The target is a DUF6894 family protein from Pseudoroseomonas vastitatis, possibly a single domain of it.

Target sequence: MPRFFFDFKDAKLEVRDGEGVDFSSHEEARKEGLATLAGLVRDRMCASHYDPFAMDIRDESGQVFFTATLTLDMRWTDQLSG

Starting nanobody, numbered sequentially along the chain: QVQLQESGGGLVQAGGSLRLSCAASGSINSLAIMGWYRQAPGKQREFVAISYQDYTDYAGSVKGRFTISRDNAKNTVYLQMNSLEPEDTAVYYCNVRFRGREYWGQGTQVTVSA

Predicted complex (target, then binder):
């Protein structure tokens, strides 16, 4: 099976996946990568990290064929500004 | 399915250290998000630490005192707890999120005496 690499990044860090995971196709890797990226949301919110974060998926050629970025846009409404 | 087995809890004096372990078995790989939560009596369960590959993060109350690490060959996550305080007394739960599902361990009691 082909092997895929799932790199994480945010404003301060880049974490390169040196191990990789075997999947039958790029589409299966994409599905798993998205589920993983979504799973990080809760813990990042609990740690008060609201900056954008992303996952790049690379194949064995080293080429990134898929990237996804999660961005949270938050603000108080004008009701509190008085 | 993923099964989790925690160990390493116990009774320790303030200022002491403990190391928790959580071994995951079943169908799992390096994409698993592994971490620790805790619940003190009468309180809601709260986040402690998370590991995804080399990415780690911590609750502010434990940062600098606790260190999470993992061994992907053994599918095991560790929590090194140093400079323990009575406020760290809780049941500590291993948590794994993998393929859109969430798994919890049975919990291990940590008691820090003054």
């Amino acid at each position: 099976m082909p092997r895929f690499f799932f790199d994480f990044k945010d404003a301060k860090l880049e974490v390169r996946d040196g191990e990789g995971v075997d999947f039958s196709s790029h589409e299966e890797a994409r599905k798993e990568g998205l589920a993983t990226l979504a799973g990080l949301v809760r813990d990042r919110m609990c740690a008060s990290h609201y900056d954008p974060f992303a996952m790049d998926i690379r194949d064995e050629s080293g080429q990134v064929f898929f990237t996804a970025t999660l961005t949270l846009d938050m603000r108080w409404t004008d009701q509190l500004s008085g | 399915q993923v099964q989790l087995q925690e160990s390493g809890g116990g009774l320790v004096q303030a200022g002491g250290s403990l190391r928790l372990s959580c071994a995951a078995s079943g169908s799992i790989n390096s994409l698993a998000i592994m971490g620790w939560y805790r619940q003190a009596p009468g309180k809601q369960r709260e986040f402690v630490a998370i590991s995804y590959q080399d990415y780690t993060d911590y609750a502010g109350s434990v940062k600098g005192r606790f260190t999470i690490s993992r061994d992907n060959a053994k599918n095991t996550v560790y929590l090194q707890m140093n400079s323990l305080e009575p406020e760290d007394t809780a049941v500590y739960y291993c948590n794994v999120r993998f393929r859109g599902r969430e798994y919890w361990g049975q919990g291990t009691q940590v008691t820090v005496s003054a």

Every structure and every verdict on binding here is computed, and none has been measured.

What does p.Ile50Asp/p.Asp54Ile do in the nanobody's CDR2? It is disfavored by the calculation against the starting design, our first reference. Binder Ile50 rests against the target's helical Asp43. An aspartate there forms a salt bridge with target Arg44 but also puts negative charge beside Asp43, a plausible cost. Binder Ile54 makes fuller contact with target Val15 than Asp54 does, while binder Asp57 loses its hydrogen bond to target His49.

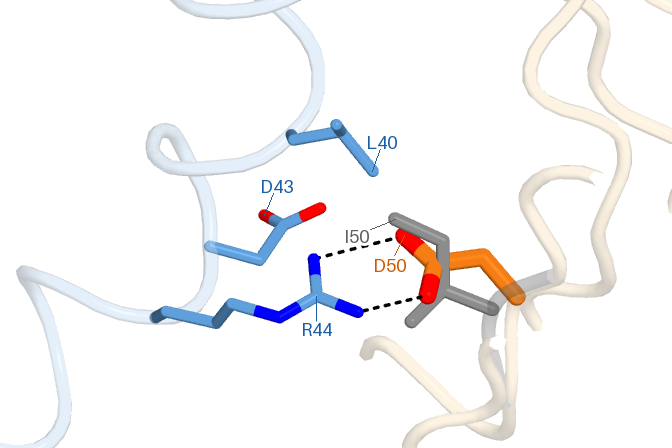
The p.Ile50Asp substitution beside target Leu40, Asp43 and Arg44, with the old side chain gray, the new one orange and target residues blue. The close-ups each come from a single predicted structure, whose polar contacts are dashed; the text goes by what most predictions agree on, which may be fewer bonds.

How does p.Gln53Arg/p.Arg97Gln fare? It ranks lower than the reference. In CDR2, Arg53 adds salt bridges to target Asp17 and Glu19, where Gln53 simply lies against Asp17. In CDR3, Gln97 trades the arginine's salt bridge with target Asp43 for a hydrogen bond and removes a positive charge next to target Arg42. Both changes look reasonable, so the loss is hard to explain, although binder Tyr52 does lose touch with target Phe8.

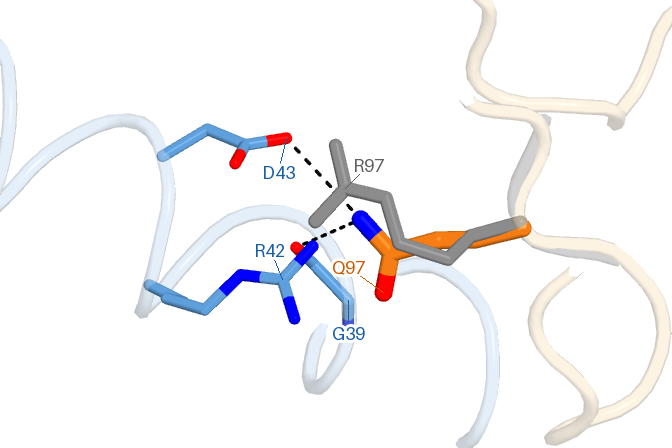
The p.Arg97Gln substitution with target Gly39, Arg42 and Asp43.

What about p.Tyr52Ile/p.Asn95Glu? This variant is less likely to bind, by the model. Tyr52 in CDR2 sits among the target's Phe8, Thr36, Leu40 and Met55, and the smaller isoleucine falls short of Met55. In CDR3, Asn95 only grazes target Arg42, whereas Glu95 brings its charge close to target Asp43. Poorer filling or repulsion could each account for the result.

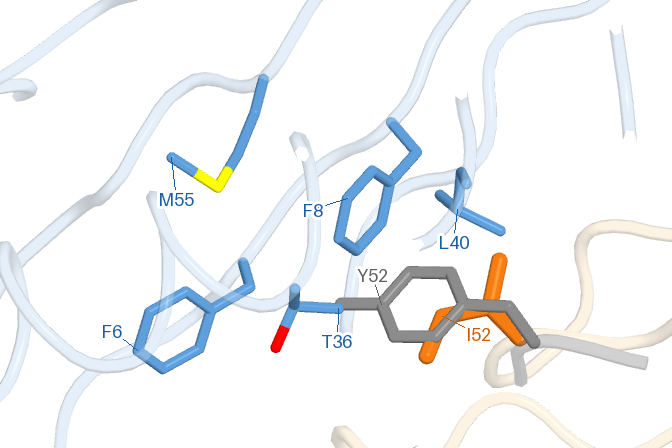
The p.Tyr52Ile substitution with target Phe6, Phe8, Thr36, Leu40 and Met55.

And p.Gln53Met/p.Arg97Gln? It is a predicted gain and becomes the reference. Binder Met53 keeps the contact with target Asp17. Binder Gln97 hydrogen-bonds to target Asp43 and the Gly39 backbone, probably sparing the interface some repulsion from Arg42. Binder Tyr52 also gains a hydrogen bond to the backbone of target Phe6. Since the Arg53 variant also carries Gln97, the model prefers methionine to arginine at 53, despite arginine's salt bridges. How much Gln97 contributes alone remains unknown.

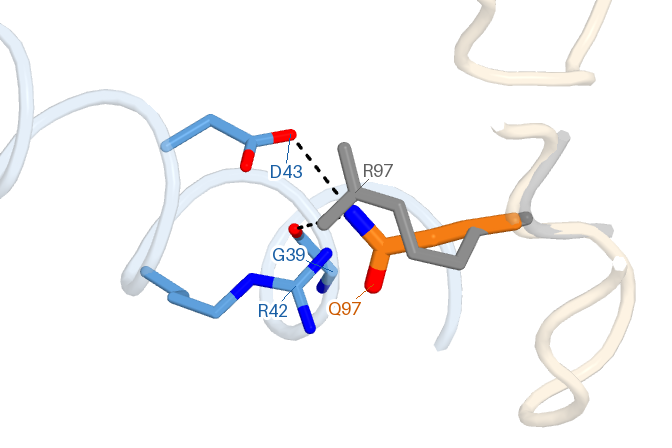
The p.Arg97Gln substitution among target Gly39, Arg42 and Asp43.

Where does p.Met53Leu/p.Asp57Asn land? It ranks far below the new reference. Both positions are in CDR2. Leu53 touches target Val15 as well as Asp17. Asn57 keeps the hydrogen bond to target His49 but gives up the aspartate's negative charge and its close fit against Ala47 and His49. This variant alone cannot divide the blame.

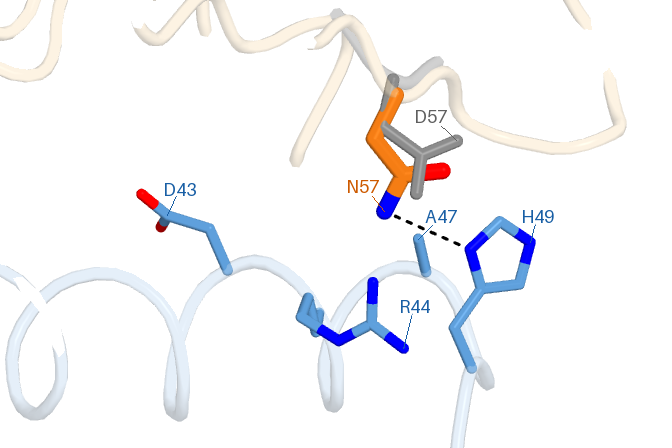
The p.Asp57Asn substitution with target Asp43, Arg44, Ala47 and His49.

What does p.Asp57Asn do by itself? It is a predicted loss, though smaller than that of the pair. Again the bond to target His49 survives while the surrounding packing goes, and binder Tyr52 loses its bond to the target backbone. With target Arg44 nearby, an acid may suit this spot better than a neutral amide. The comparison also suggests that Leu53 adds a cost of its own, which its contacts do not explain.

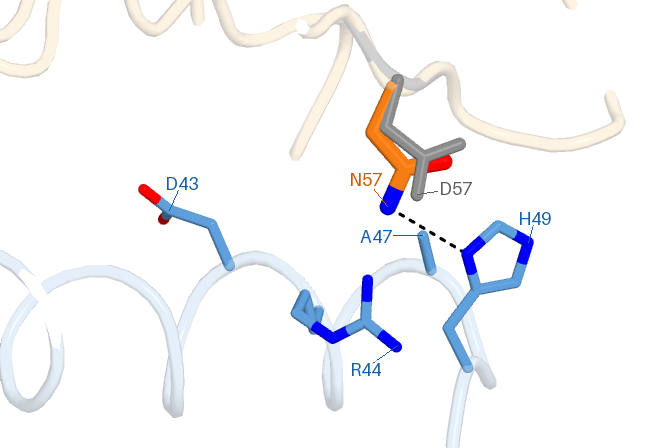
The p.Asp57Asn substitution alone, near target Asp43, Arg44, Ala47 and His49.

What happens in CDR1 with p.Leu31Ser/p.Ile33Thr? The calculation strongly disfavors it. Binder Leu31 nestles against target Phe6, Val21, Phe23 and Glu32, and binder Ile33 covers Thr36, Gly39 and Leu40 on the target helix. Serine and threonine only skim the surface. These smaller, polar side chains probably leave a largely hydrophobic patch poorly covered.

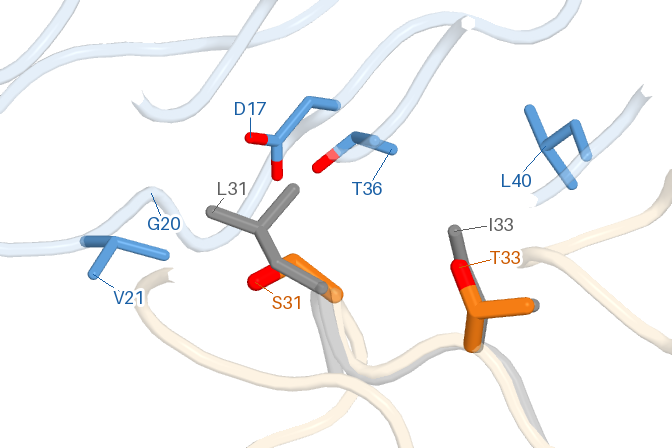
The p.Leu31Ser/p.Ile33Thr substitutions with target Asp17, Gly20, Val21, Thr36 and Leu40, the old binder laid onto the new pose.

How about p.Ile33Thr/p.Tyr55Trp? This is a large predicted loss, and the model cannot place the nanobody reliably, so the new contacts are unknown. In the reference, CDR2's Tyr55 lies against target Phe8, Leu40 and Arg44 and hydrogen-bonds to Arg44. Tryptophan is bulkier and lacks that hydroxyl, while threonine at 33 offers the helix less nonpolar surface. Either could be responsible.

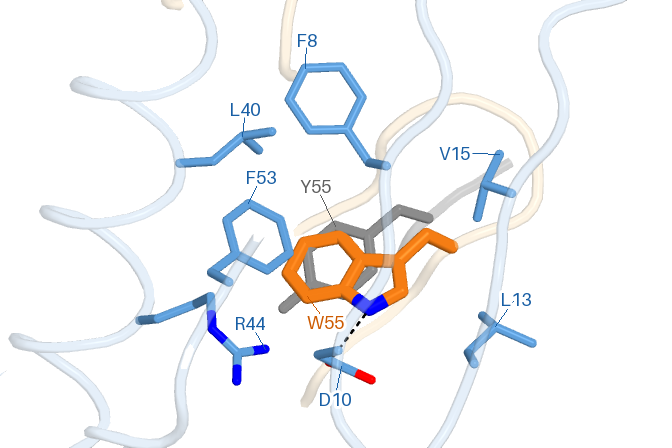
The p.Tyr55Trp substitution with target Phe8, Leu13, Val15, Leu40 and Arg44.

What comes of p.Asp57Glu? The variant is more likely to bind, by the model, and takes over as the reference. Binder Glu57 keeps the aspartate's contacts with target Ala47 and His49, and its extra methylene lets it form a salt bridge with Arg44. Binder Leu31 also gains a backbone hydrogen bond to target Thr36. Together with the asparagine result, this suggests that both charge and reach matter at 57.

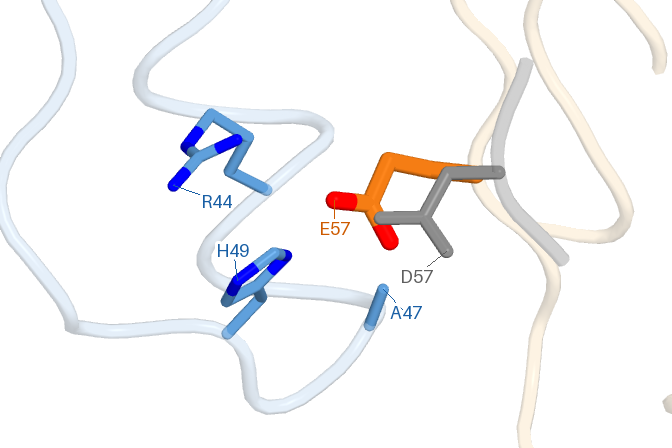
The p.Asp57Glu substitution with target Arg44, Ala47 and His49.

How does the model treat p.Leu31Phe/p.Tyr55Phe? It ranks the pair much lower. Binder Phe31 still meets target Phe6 and Val21 but loses Phe23 and Glu32. Binder Phe55 has no hydroxyl to offer target Arg44, and it leaves Arg44 and Leu40 for Lys9, Leu13, Val15 and the target's own Phe53. Both rings find new neighbors, but these apparently do not make up for the ones lost.

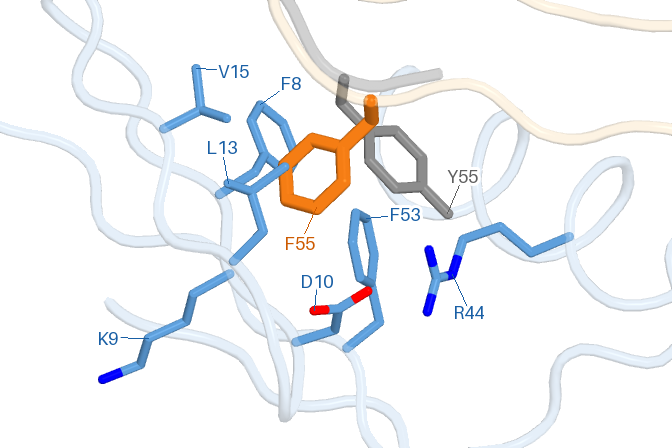
The p.Tyr55Phe substitution with target Phe8, Lys9, Leu13, Val15, Arg44 and Phe53.

What is the effect of p.Tyr58Asp/p.Gly100Arg? It is heavily disfavored by the calculation. Position 58 in CDR2 only brushes target Ala47, with either side chain. In CDR3, Gly100 is at the fringe of the interface, whereas Arg100 leans on target Ala35 and forms a salt bridge with Glu32. Meanwhile, binder Leu31 loses its contact with Glu32 and its bond to Thr36. Replacing a flexible glycine may disturb the loop, but the contacts give no clear reason for so large a drop.

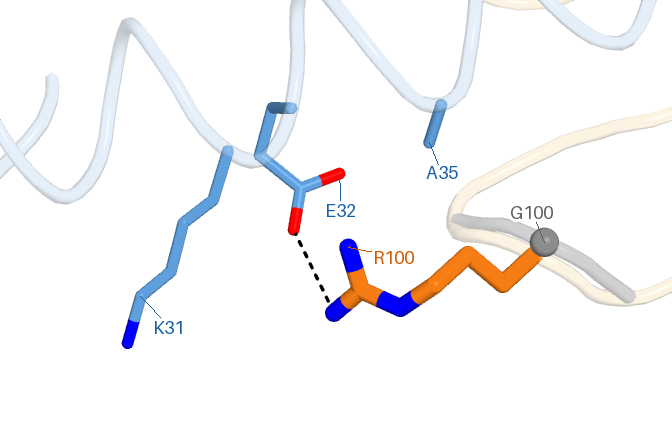
The p.Gly100Arg substitution with target Lys31, Glu32 and Ala35.

What does p.Asn29Asp/p.Ile33Arg bring to CDR1? It brings a large predicted loss. Binder Asp29 touches target Val21 just as asparagine does. Binder Arg33 gains a salt bridge with target Asp43 but leaves Thr36, and framework Tyr37 loses its own hydrogen bond to Asp43. The arginine may be displacing an existing partner while putting charge on a surface better suited to isoleucine, though Asp29 cannot be cleared.

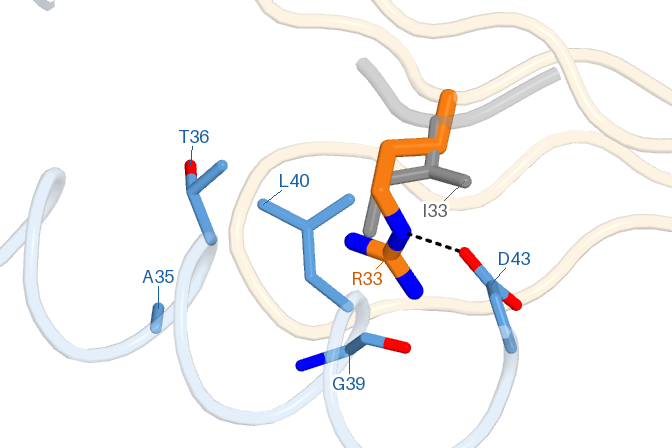
The p.Ile33Arg substitution with target Ala35, Thr36, Gly39, Leu40 and Asp43.

What follows from p.Tyr52Phe? The predicted ranking is essentially unchanged, and the reference keeps its tyrosine. Without the hydroxyl, binder position 52 cannot bond to the backbone of target Phe6, but the ring stays against target Phe8, Thr36 and Met55 and adds Leu40. The ring appears to matter more than the hydrogen bond.

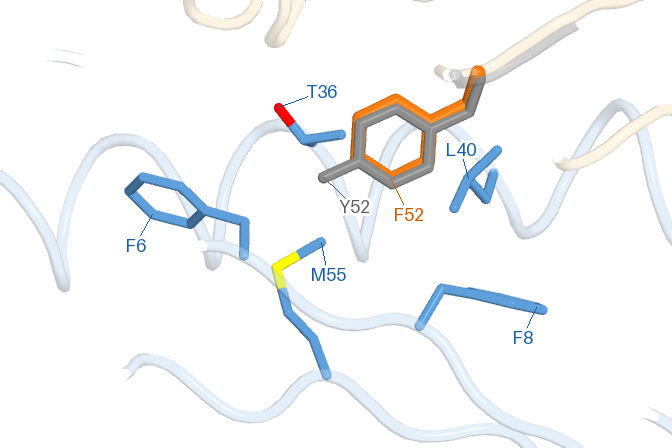
The p.Tyr52Phe substitution among target Phe6, Phe8, Thr36, Leu40 and Met55.

How does p.Gln97Tyr compare? It is less likely to bind, by the model. Binder Tyr97 lies against target Gly39 and Arg42 but makes neither the glutamine's hydrogen bond to Asp43 nor its bond to the Gly39 backbone. Framework Tyr37 also loses its bond to target Arg42. A slim hydrogen-bond donor seems to suit this stretch of helix better than a bulky ring.

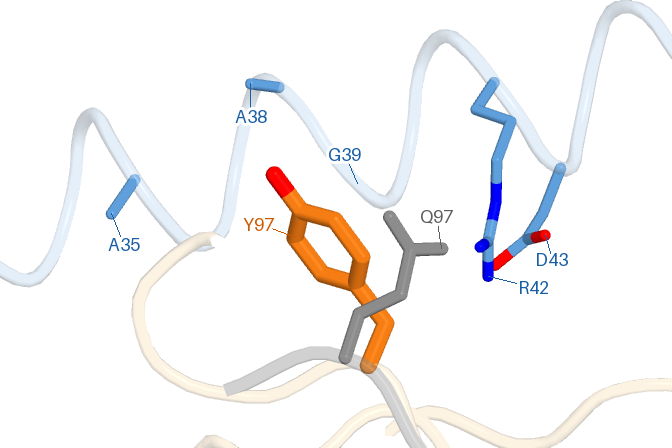
The p.Gln97Tyr substitution with target Ala35, Ala38, Gly39, Arg42 and Asp43.

And p.Arg99Met, further along CDR3? It ranks far lower. Binder Arg99 both rests on target Glu32 and forms a salt bridge with it. Methionine keeps the contact and adds target Phe23, but it cannot pair with the charge. Hydrogen bonds from binder Leu31, Asn72 and Gln97 also disappear. With only one substitution involved, the salt bridge looks like an important anchor.

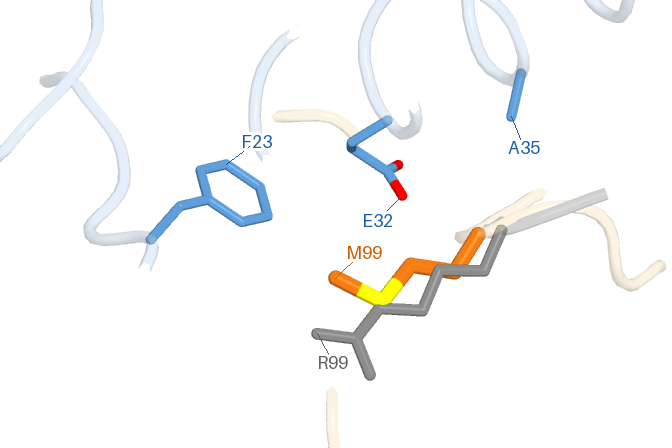
The p.Arg99Met substitution with target Phe23, Glu32 and Ala35.

What does the calculation make of p.Tyr55Ile/p.Tyr58His? It strongly disfavors the variant. Binder Ile55 rests only on target Val15, giving up the tyrosine's contacts with Phe8 and Leu40 and its hydrogen bond to Arg44. Binder His58 has no lasting contact with the target. Since Tyr58 is peripheral to begin with, position 55 is the likelier cause, though this pair does not prove it.

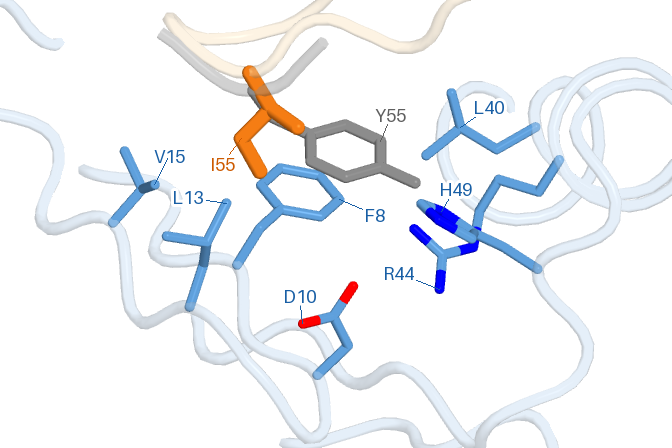
The p.Tyr55Ile substitution with target Phe8, Val15, Leu40 and Arg44.

How does p.Tyr52Phe/p.Glu102Asp turn out? It is favored by the calculation and becomes the reference. Binder Phe52 sits against target Phe8, Thr36 and Leu40, and Asp102 in CDR3 keeps the glutamate's salt bridge to target Arg42. Binder Met53 and Tyr55 gain contact with target Val15, and binder Gln97 with Arg42, although Glu57 loses its salt bridge to Arg44. Because Phe52 alone is neutral, the gain points to Asp102, at least in this combination. The shorter acid may hold Arg42 in a better position, but the contacts do not settle that.

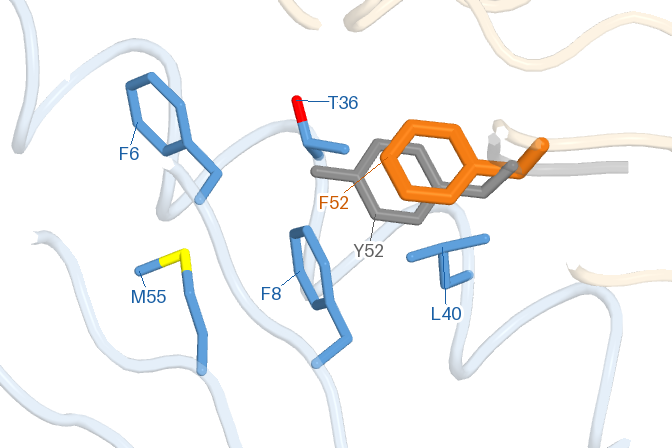
The p.Tyr52Phe substitution near target Phe6, Phe8, Thr36, Leu40 and Met55.

What happens with p.Gly100Pro/p.Asp102Asn? The variant is much less likely to bind, by the model. Neutral Asn102 loses the salt bridge to target Arg42, Pro100 loses the glycine's faint contact with target Ala35, and neither keeps a stable hold on the target. Binder Ile33 also slips off target Thr36, and binder Tyr55 off Leu40. The missing charge and a stiffer CDR3 backbone are both plausible causes.

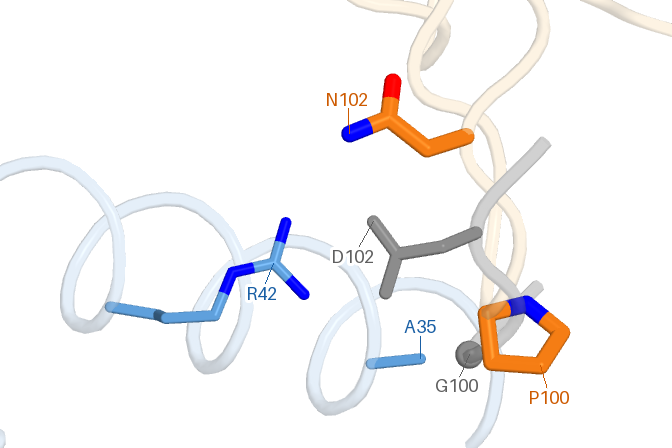
The p.Gly100Pro/p.Asp102Asn substitutions with target Ala35 and Arg42.

The best design overall therefore carries p.Tyr52Phe/p.Gln53Met/p.Asp57Glu/p.Arg97Gln/p.Glu102Asp. It ranks far above the starting nanobody, and its predicted interface is a confident one.

Final sequence: QVQLQESGGGLVQAGGSLRLSCAASGSINSLAIMGWYRQAPGKQREFVAISFMDYTEYAGSVKGRFTISRDNAKNTVYLQMNSLEPEDTAVYYCNVQFRGRDYWGQGTQVTVSA

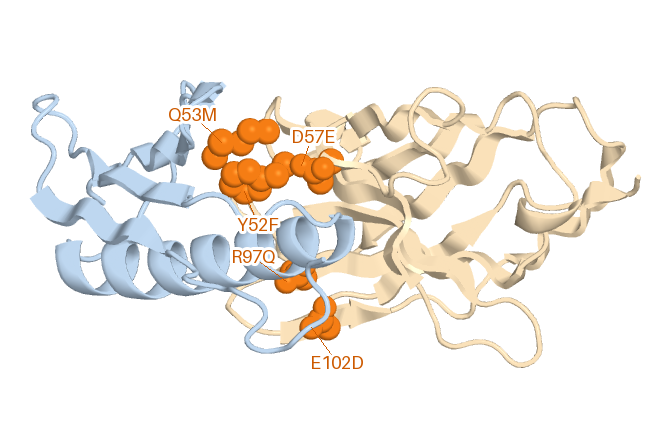
The final complex, with the target pale blue, the nanobody pale orange and the side chains that differ from the start shown as orange spheres.

Against this target, the predictions favor a binder that covers the hydrophobic surface where the helix meets the strands. That means aliphatic side chains at binder positions 31 and 33, with leucine against target Phe6, Val21 and Phe23 and isoleucine over Thr36, Gly39 and Leu40. It also means an aromatic ring at 52 against target Phe8, methionine at 53 by target Val15 and Asp17, and tyrosine at 55 to bond with target Arg44. The support for 31, 33 and 55 comes only from paired substitutions.

Around that core, the predictions favor arginine at binder position 99 for target Glu32, aspartate at 102 for target Arg42, and glutamate at 57 near target Arg44 and His49. Target Asp43 is met by neutral partners: hydrogen bonds from binder Tyr37 and Gln97, and packing from binder Phe47 and Ile50.

The model disfavors variants that put an acid beside target Asp43, remove the charge at binder 57, 99 or 102, make the CDR1 contacts small and polar, or replace binder Tyr55 or Gly100. A new salt bridge is not enough to justify a substitution, since the variants that add one at binder 33, 50, 53 or 100 all rank lower.